Researcher: The target is the ribonuclease P protein component from Thermacetogenium phaeum.

Target sequence: MLRKELRLRKNADFKNVYENGRSVAGRYVSIYYIKRGDQKGTRIGIVAGKKVGGAVTRNRVKRVLREILSHYQDLLCEEHDIVVVARKRLLTAEFHKISADVGNILKGCGLLKGM

Starting minibinder: HRSLAELREERDQVVDAIWDVLDKHPSLVSAFYDSLMEAAPGANKAELRRNIPRLYRLLERLRAAARAAQ

All structures and binding verdicts here come from computed interfaces, not measurements.

The first candidate is E9D/D12P/P41A/A43N. The binder's Glu9 and Asp12, in helix 1, pair with target Lys51 and Arg87, while its loop residues Pro41 and Ala43 rest on target Val24 and Arg22. Does this strengthen, weaken or preserve binding?

Modeller: It weakens it greatly, by this estimate. No reliable pose emerges. Proline removes a charge and may distort the helix, though any of the replacements could contribute.

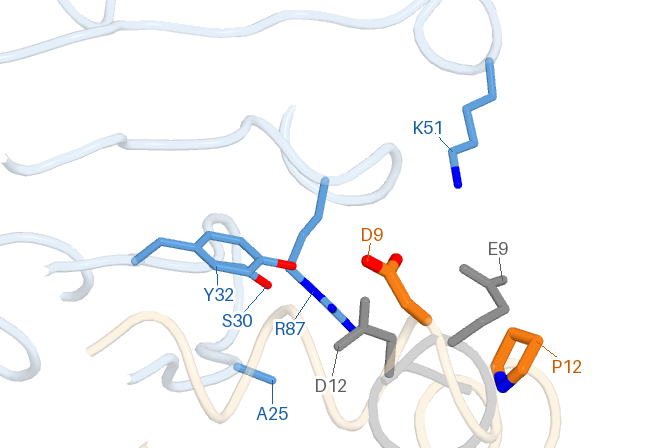
D12P and E9D overlaid on the parent's pose near target Lys51 and Arg87, with old side chains gray, new ones orange and target residues blue. Only one of the repeated predictions is pictured each time, with dashes for its possible hydrogen bonds; the text goes by what most predictions agree on, which may be fewer bonds.

Researcher: Give me a call on R11Y/D12E. Arg11 hydrogen-bonds to target Ser23 and lies against Ala25; Asp12 holds target Arg87.

Modeller: Cut; predicted binding worsens sharply. Tyr11 bonds to the target's Ala25 backbone instead of Ser23, and Glu12 keeps only the salt bridge. Binder Arg8 also loses target Ser23 and Tyr32, suggesting that the larger side chains disturb their neighbours.

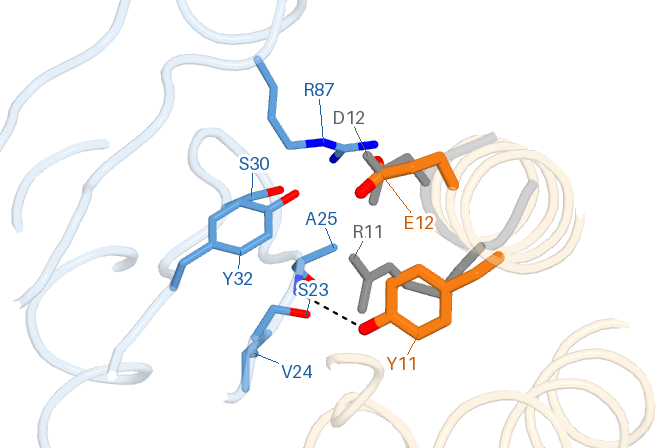
R11Y and D12E beside target Ser23, Ala25 and Arg87.

Researcher: How would you classify W19Q? Trp19, in helix 1, lies against target Arg27 and Arg89.

Modeller: Strongly affinity-reducing in the prediction, with no dependable pose. Glutamine probably cannot replace the broad aromatic face that arginines favor.

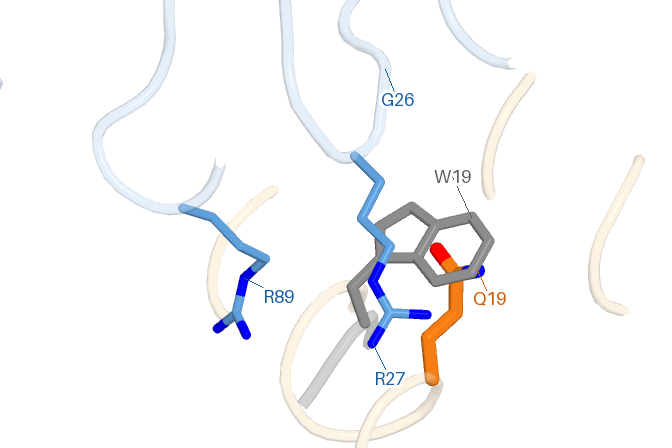
W19Q beside target Arg27 and Arg89.

Researcher: What is your estimate for R8E/E9A/R11V/D16A? Arg8 bonds to target Tyr18, Gly21 and Ser23, and Arg11 to target Ser23. Glu9 pairs with target Lys51, and Asp16 with target Arg87 and Arg89.

Modeller: Much weaker, by this estimate. The binder finds no convincing placement, plausibly because helix 1 gives up so many polar contacts together.

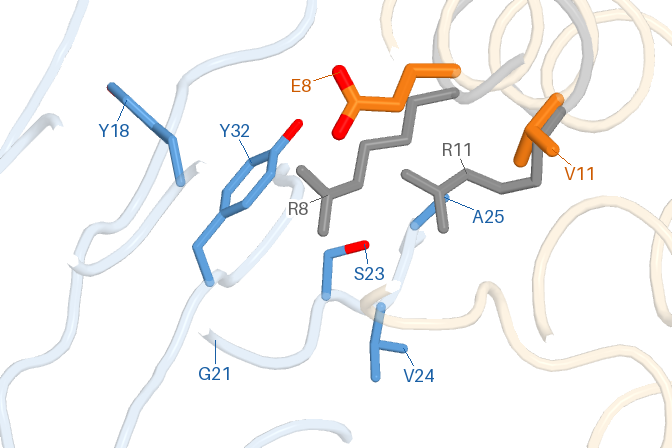
R8E and R11V on the parent's pose, near target Tyr18, Ser23 and Ala25.

Researcher: Keep or cut D12G/W19L/Y33F/P41Y? Asp12 and Trp19 engage the target's arginines, Tyr33 in helix 2 grazes target Asn104, and Pro41 meets target Val24.

Modeller: Cut; predicted binding falls steeply and the pose becomes uncertain. Losing the acid and the aromatic ring may suffice, though the other replacements are not cleared.

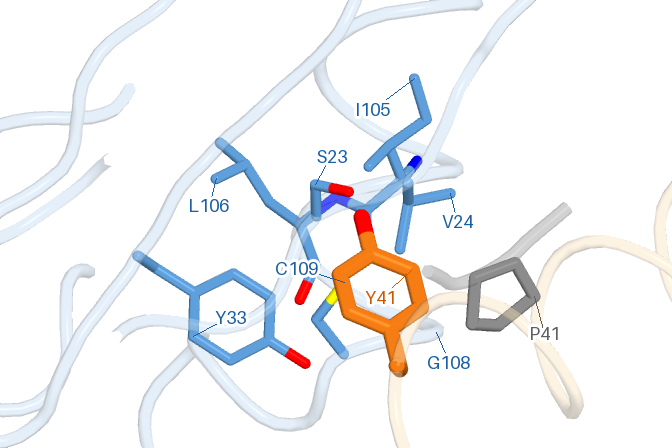
P41Y on the parent's pose, near target Ser23, Val24 and Ile105.

Researcher: Classify D23E/A43N. Asp23, in helix 1, forms salt bridges with target Arg27 and Arg89; Ala43 touches target Arg22.

Modeller: Affinity-enhancing, as modelled, so this becomes the parent sequence. Glu23 keeps both bridges and also packs against those arginines. Asn43 still touches target Arg22 and adds a hydrogen bond to the target's Ser23 backbone. Either could help.

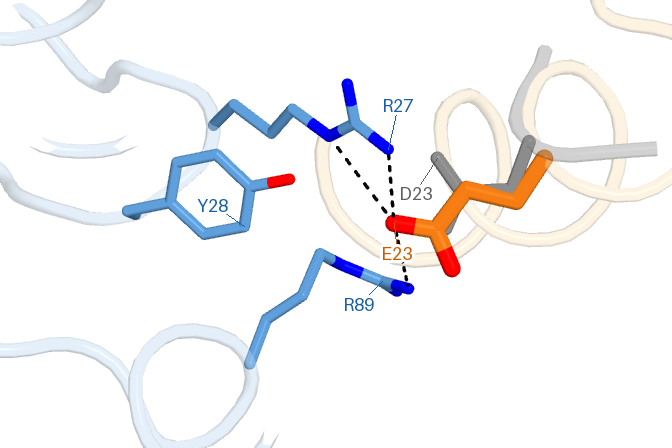
D23E beside target Arg27 and Arg89.

Researcher: What about E23D, shortening that acid between target Arg27 and Arg89 again?

Modeller: It preserves binding, by this estimate, and the parent keeps Glu23. Asp23 loses the packing but retains both bridges. Either acid seems adequate, which points to Asn43 for the previous gain.

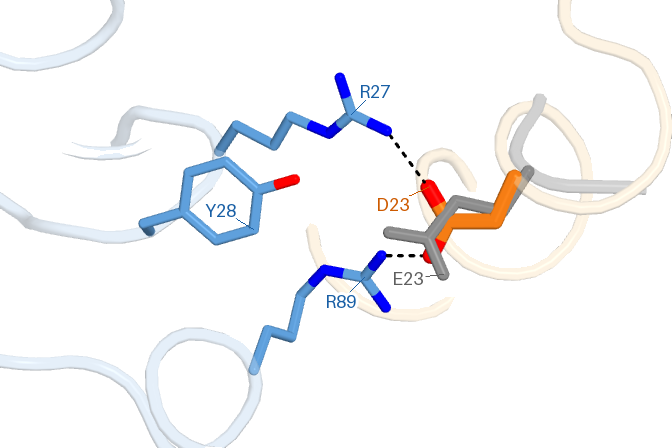
E23D beside target Arg27 and Arg89.

Researcher: Your call on R11S/E23I? Arg11 reaches target Ser23 and Ala25, and Glu23 bridges target Arg27 and Arg89.

Modeller: Cut; predicted binding is far poorer, without a trustworthy pose. Serine probably lacks the reach, and isoleucine cannot form salt bridges.

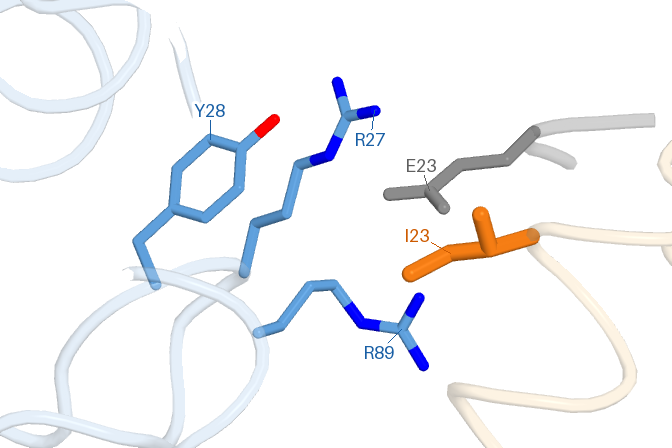
E23I on the parent's pose, near target Arg27 and Arg89.

Researcher: Classify R8E/R11N/D12F/A40E. Arg8 and Arg11 bond around target Ser23, Asp12 holds target Arg87, and Ala40 in helix 2 pairs backbones with target Ala25.

Modeller: Heavily affinity-reducing, as computed. No pose is credible. Stripping both arginines and an acid likely undermines helix 1, while the share due to Glu40 is unknown.

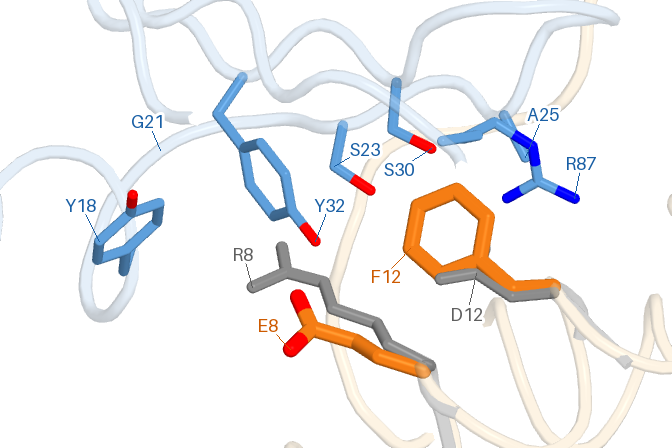
R8E and D12F on the parent's pose, near target Ser23, Tyr32 and Arg87.

Researcher: Does W19Y, replacing the ring against target Arg27 and Arg89, strengthen, weaken or preserve binding?

Modeller: It weakens it, by this estimate, though less drastically than glutamine. Tyr19 covers only Arg27, and binder Asp12 trades its bonds with target Arg87 for one with Ser30. Tryptophan's larger ring seems needed to span both arginines.

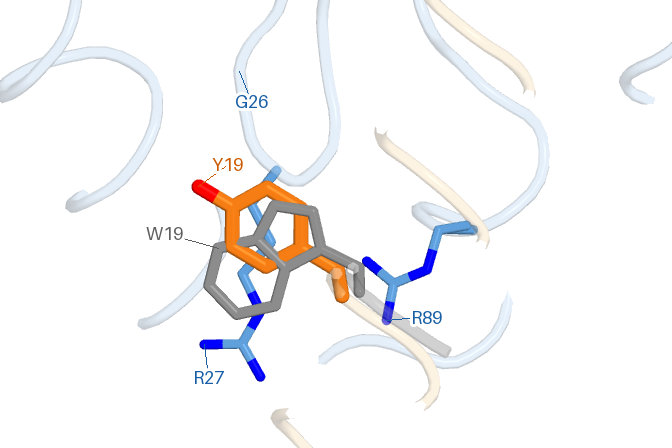
W19Y beside target Arg27 and Arg89.

Researcher: Keep or cut R8Q/V15I/D16N/Y33K? Arg8 bonds around target Ser23, Val15 rests on target Ala25, Asp16 pairs with target Arg87, and Tyr33 now bonds to target Asn104.

Modeller: Cut; predicted binding drops a long way, leaving no clear pose. The amides keep some hydrogen-bonding ability, but the lost reach at 8 and charge at 16 may matter.

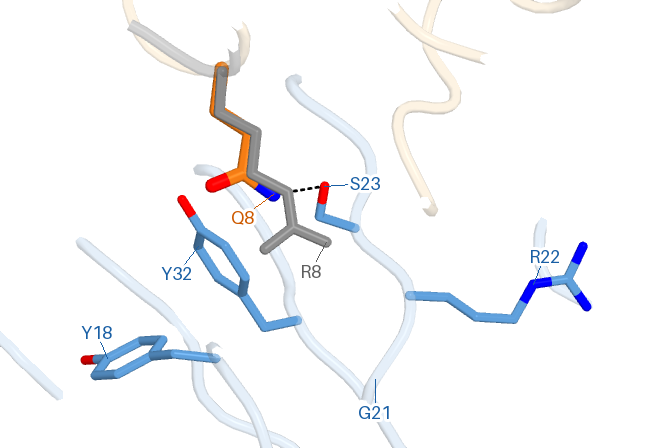
R8Q beside target Tyr18, Gly21, Ser23 and Tyr32.

Researcher: Classify R11K/V15E/P41I/N43Y. Arg11 and Val15 lie against target Ala25, Pro41 meets target Val24, and Asn43 contacts target Arg22 and Ser23.

Modeller: Severely affinity-reducing in the model, with the placement unresolved. Glutamate at a nonpolar contact and added bulk in the loop are both plausible causes.

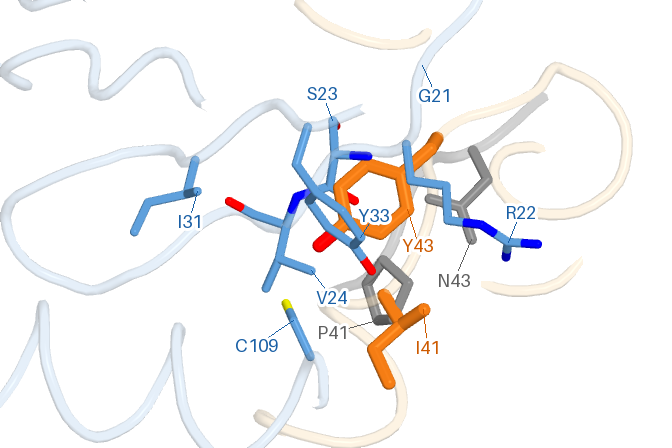
P41I and N43Y on the parent's pose, near target Arg22, Ser23 and Val24.

Researcher: What is your estimate for H25F? His25 sits in a binder loop without a consistent target contact.

Modeller: Stronger, by this estimate, and Phe25 joins the parent sequence. It makes no lasting contact either, so the interface does not explain the gain.

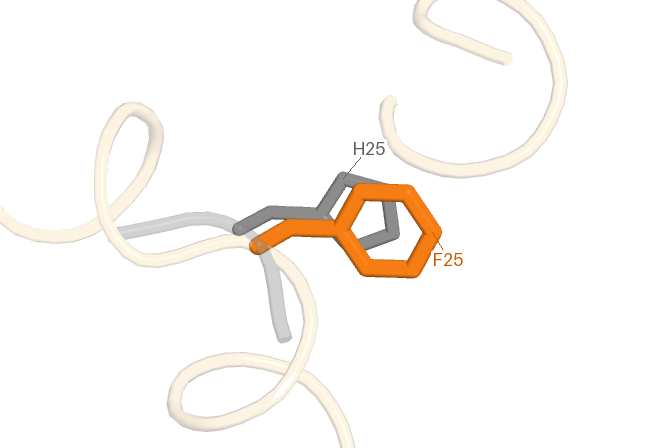
H25F, with no target residue near enough to draw.

Researcher: Your call on D34S/S35D/P41A/N43A? Asp34 and Ser35, in helix 2, have no regular target partners. Pro41 meets target Val24, and Asn43 contacts target Arg22 and Ser23.

Modeller: Keep; predicted binding improves greatly, and all four enter the parent sequence. Ser34 and Asp35 remain unengaged, Ala41 only brushes the target, and Ala43 keeps just the Arg22 contact. Binder Ala40 now nestles against target Ala25, and Glu47 in helix 3 pairs with target Arg22, although Arg8 and Tyr33 lose their bonds to target Ser23 and Asn104. Smaller loop residues may allow better seating, but no single replacement can claim the credit.

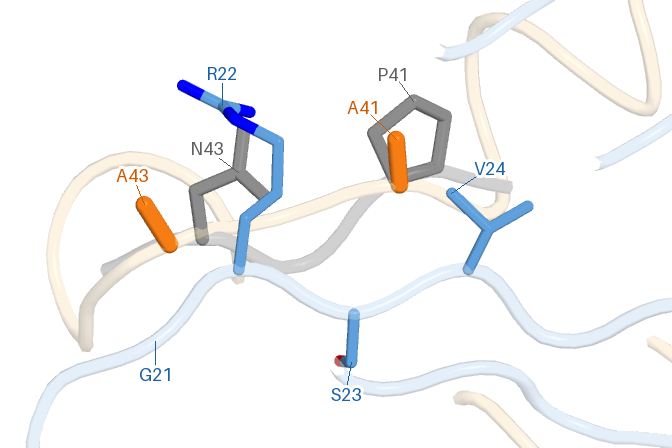
P41A and N43A beside target Arg22, Ser23 and Val24.

Researcher: Classify D12N/Y33F/M37A/E47F. Asp12 and Glu47 pair with target Arg87 and Arg22. In helix 2, Tyr33 skims target Asp101 and Asn104, and Met37 leans on target Ile105.

Modeller: Markedly affinity-reducing, as predicted. Asn12 still hydrogen-bonds to target Arg87 and Phe33 rests on target Asn104, but Ala37 and Phe47 disengage. Two salt bridges and a hydrophobic contact go, which likely outweighs the gains.

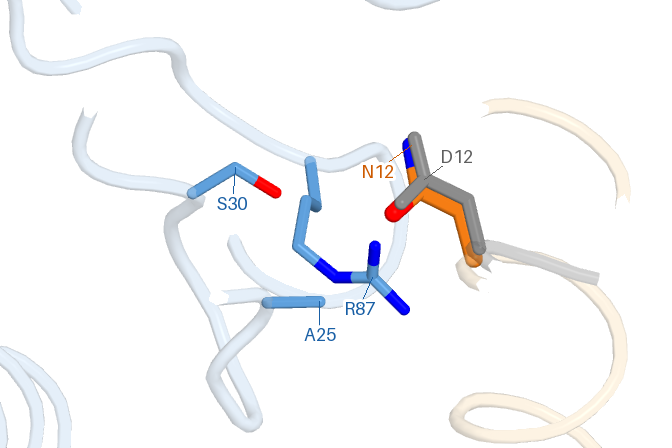
D12N beside target Ala25, Ser30 and Arg87.

Researcher: Does R8M/R11I/A41T/E47H strengthen, weaken or preserve binding? Arg8 contacts target Tyr18 and Tyr32, Arg11 bonds twice to target Ser23, Ala41 brushes target Val24, and Glu47 pairs with target Arg22.

Modeller: It weakens it, by this estimate. Met8 keeps only the Tyr32 packing, Ile11 hardly reaches target Ala25, and His47 loses its partner. Thr41 packs against target Val24, apparently too little to offset the missing polar bonds.

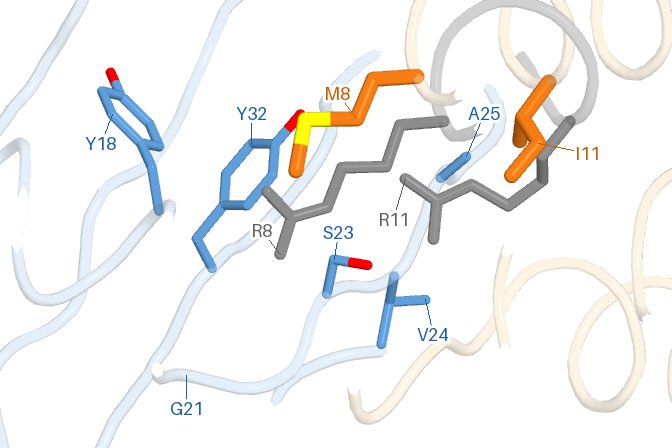
R8M and R11I beside target Tyr18, Ser23, Ala25 and Tyr32.

Researcher: Keep or cut M37I/A40W? Met37 leans on target Ile105, and Ala40 both packs and pairs backbones with target Ala25.

Modeller: Cut; predicted binding worsens greatly. Trp40 keeps the backbone bond and spreads over target Val24, Ala25, Gly26 and Ile105, while Ile37 loses contact. More contact need not mean better fit: the ring may crowd the site, or methionine's reach may be missed.

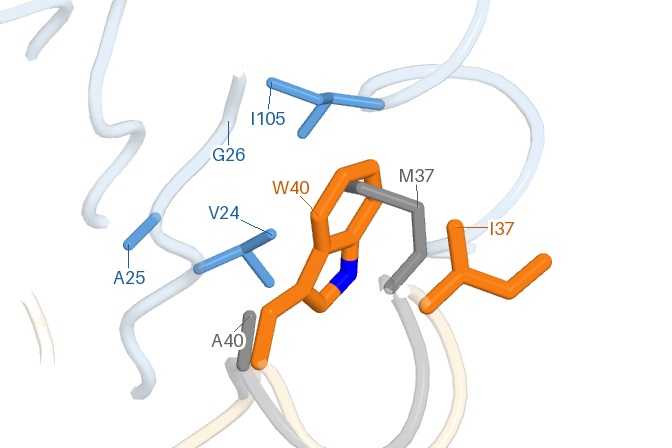
M37I and A40W beside target Val24, Ala25, Gly26 and Ile105.

Researcher: Classify R8M/R11K. Arg8 bonds to the target's Tyr18 backbone and lies on Tyr32; Arg11 grips target Ser23 and covers Ala25.

Modeller: Strongly affinity-reducing, as modelled. Met8 again keeps only Tyr32. Lys11 retains one bond to target Ser23 but loses the backbone bond and the Ala25 packing. Arginine's forked tip may matter beyond its charge, though the contacts do not explain why this fares worse than the other Met8 candidate.

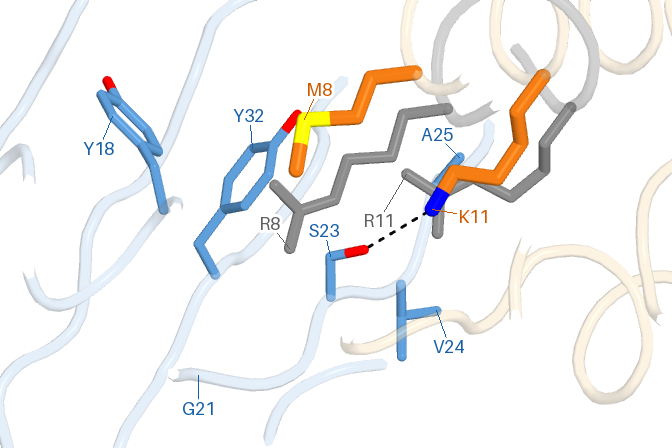
R8M and R11K beside target Tyr18, Ser23, Ala25 and Tyr32.

Researcher: Which design comes out best?

Modeller: The one carrying D23E/H25F/D34S/S35D/P41A, with position 43 back to alanine. It has a confidently modelled interface and is predicted to bind far better than the start.

Final sequence: HRSLAELREERDQVVDAIWDVLEKFPSLVSAFYSDLMEAAAGANKAELRRNIPRLYRLLERLRAAARAAQ

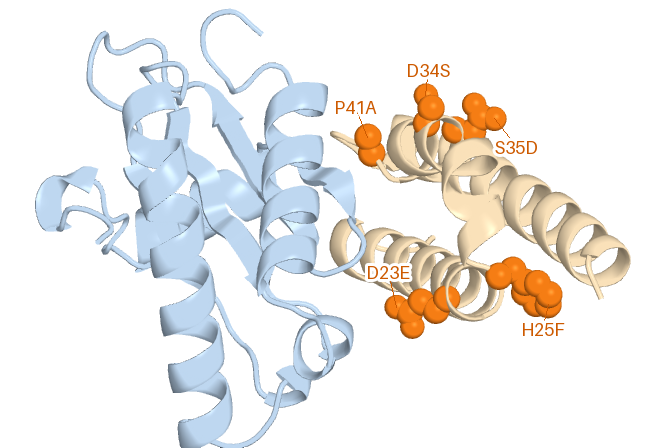
The final complex, with the target pale blue, the binder pale orange and side chains differing from the start as orange spheres.

Researcher: What does this target want from a binder?

Modeller: The predictions favor an acidic face on helix 1, with binder positions 9, 12, 16, 20 and 23 meeting target Lys51, Arg87, Arg89 and Arg27. Either acid serves at 23. Tryptophan at 19 spans target Arg27 and Arg89, and both substitutes tried there fare worse.

They also favor binder Arg8 and Arg11 for hydrogen bonds to target Tyr18 and Ser23, Val15 against target Ala25, Met37 against target Ile105, and Glu47 opposite target Arg22. Small residues at binder positions 40 to 43 suit the target's strand, where Ala40 and Gly42 bond backbone to backbone. Phe25 helps for reasons the contacts leave open.

The predictions argue against neutralizing the acids, replacing the two arginines, shrinking Trp19 or adding bulk around 40 to 43. Apart from positions 19, 23, 25 and 43, this evidence comes from grouped replacements or modelled contacts alone, so individual preferences remain inferences.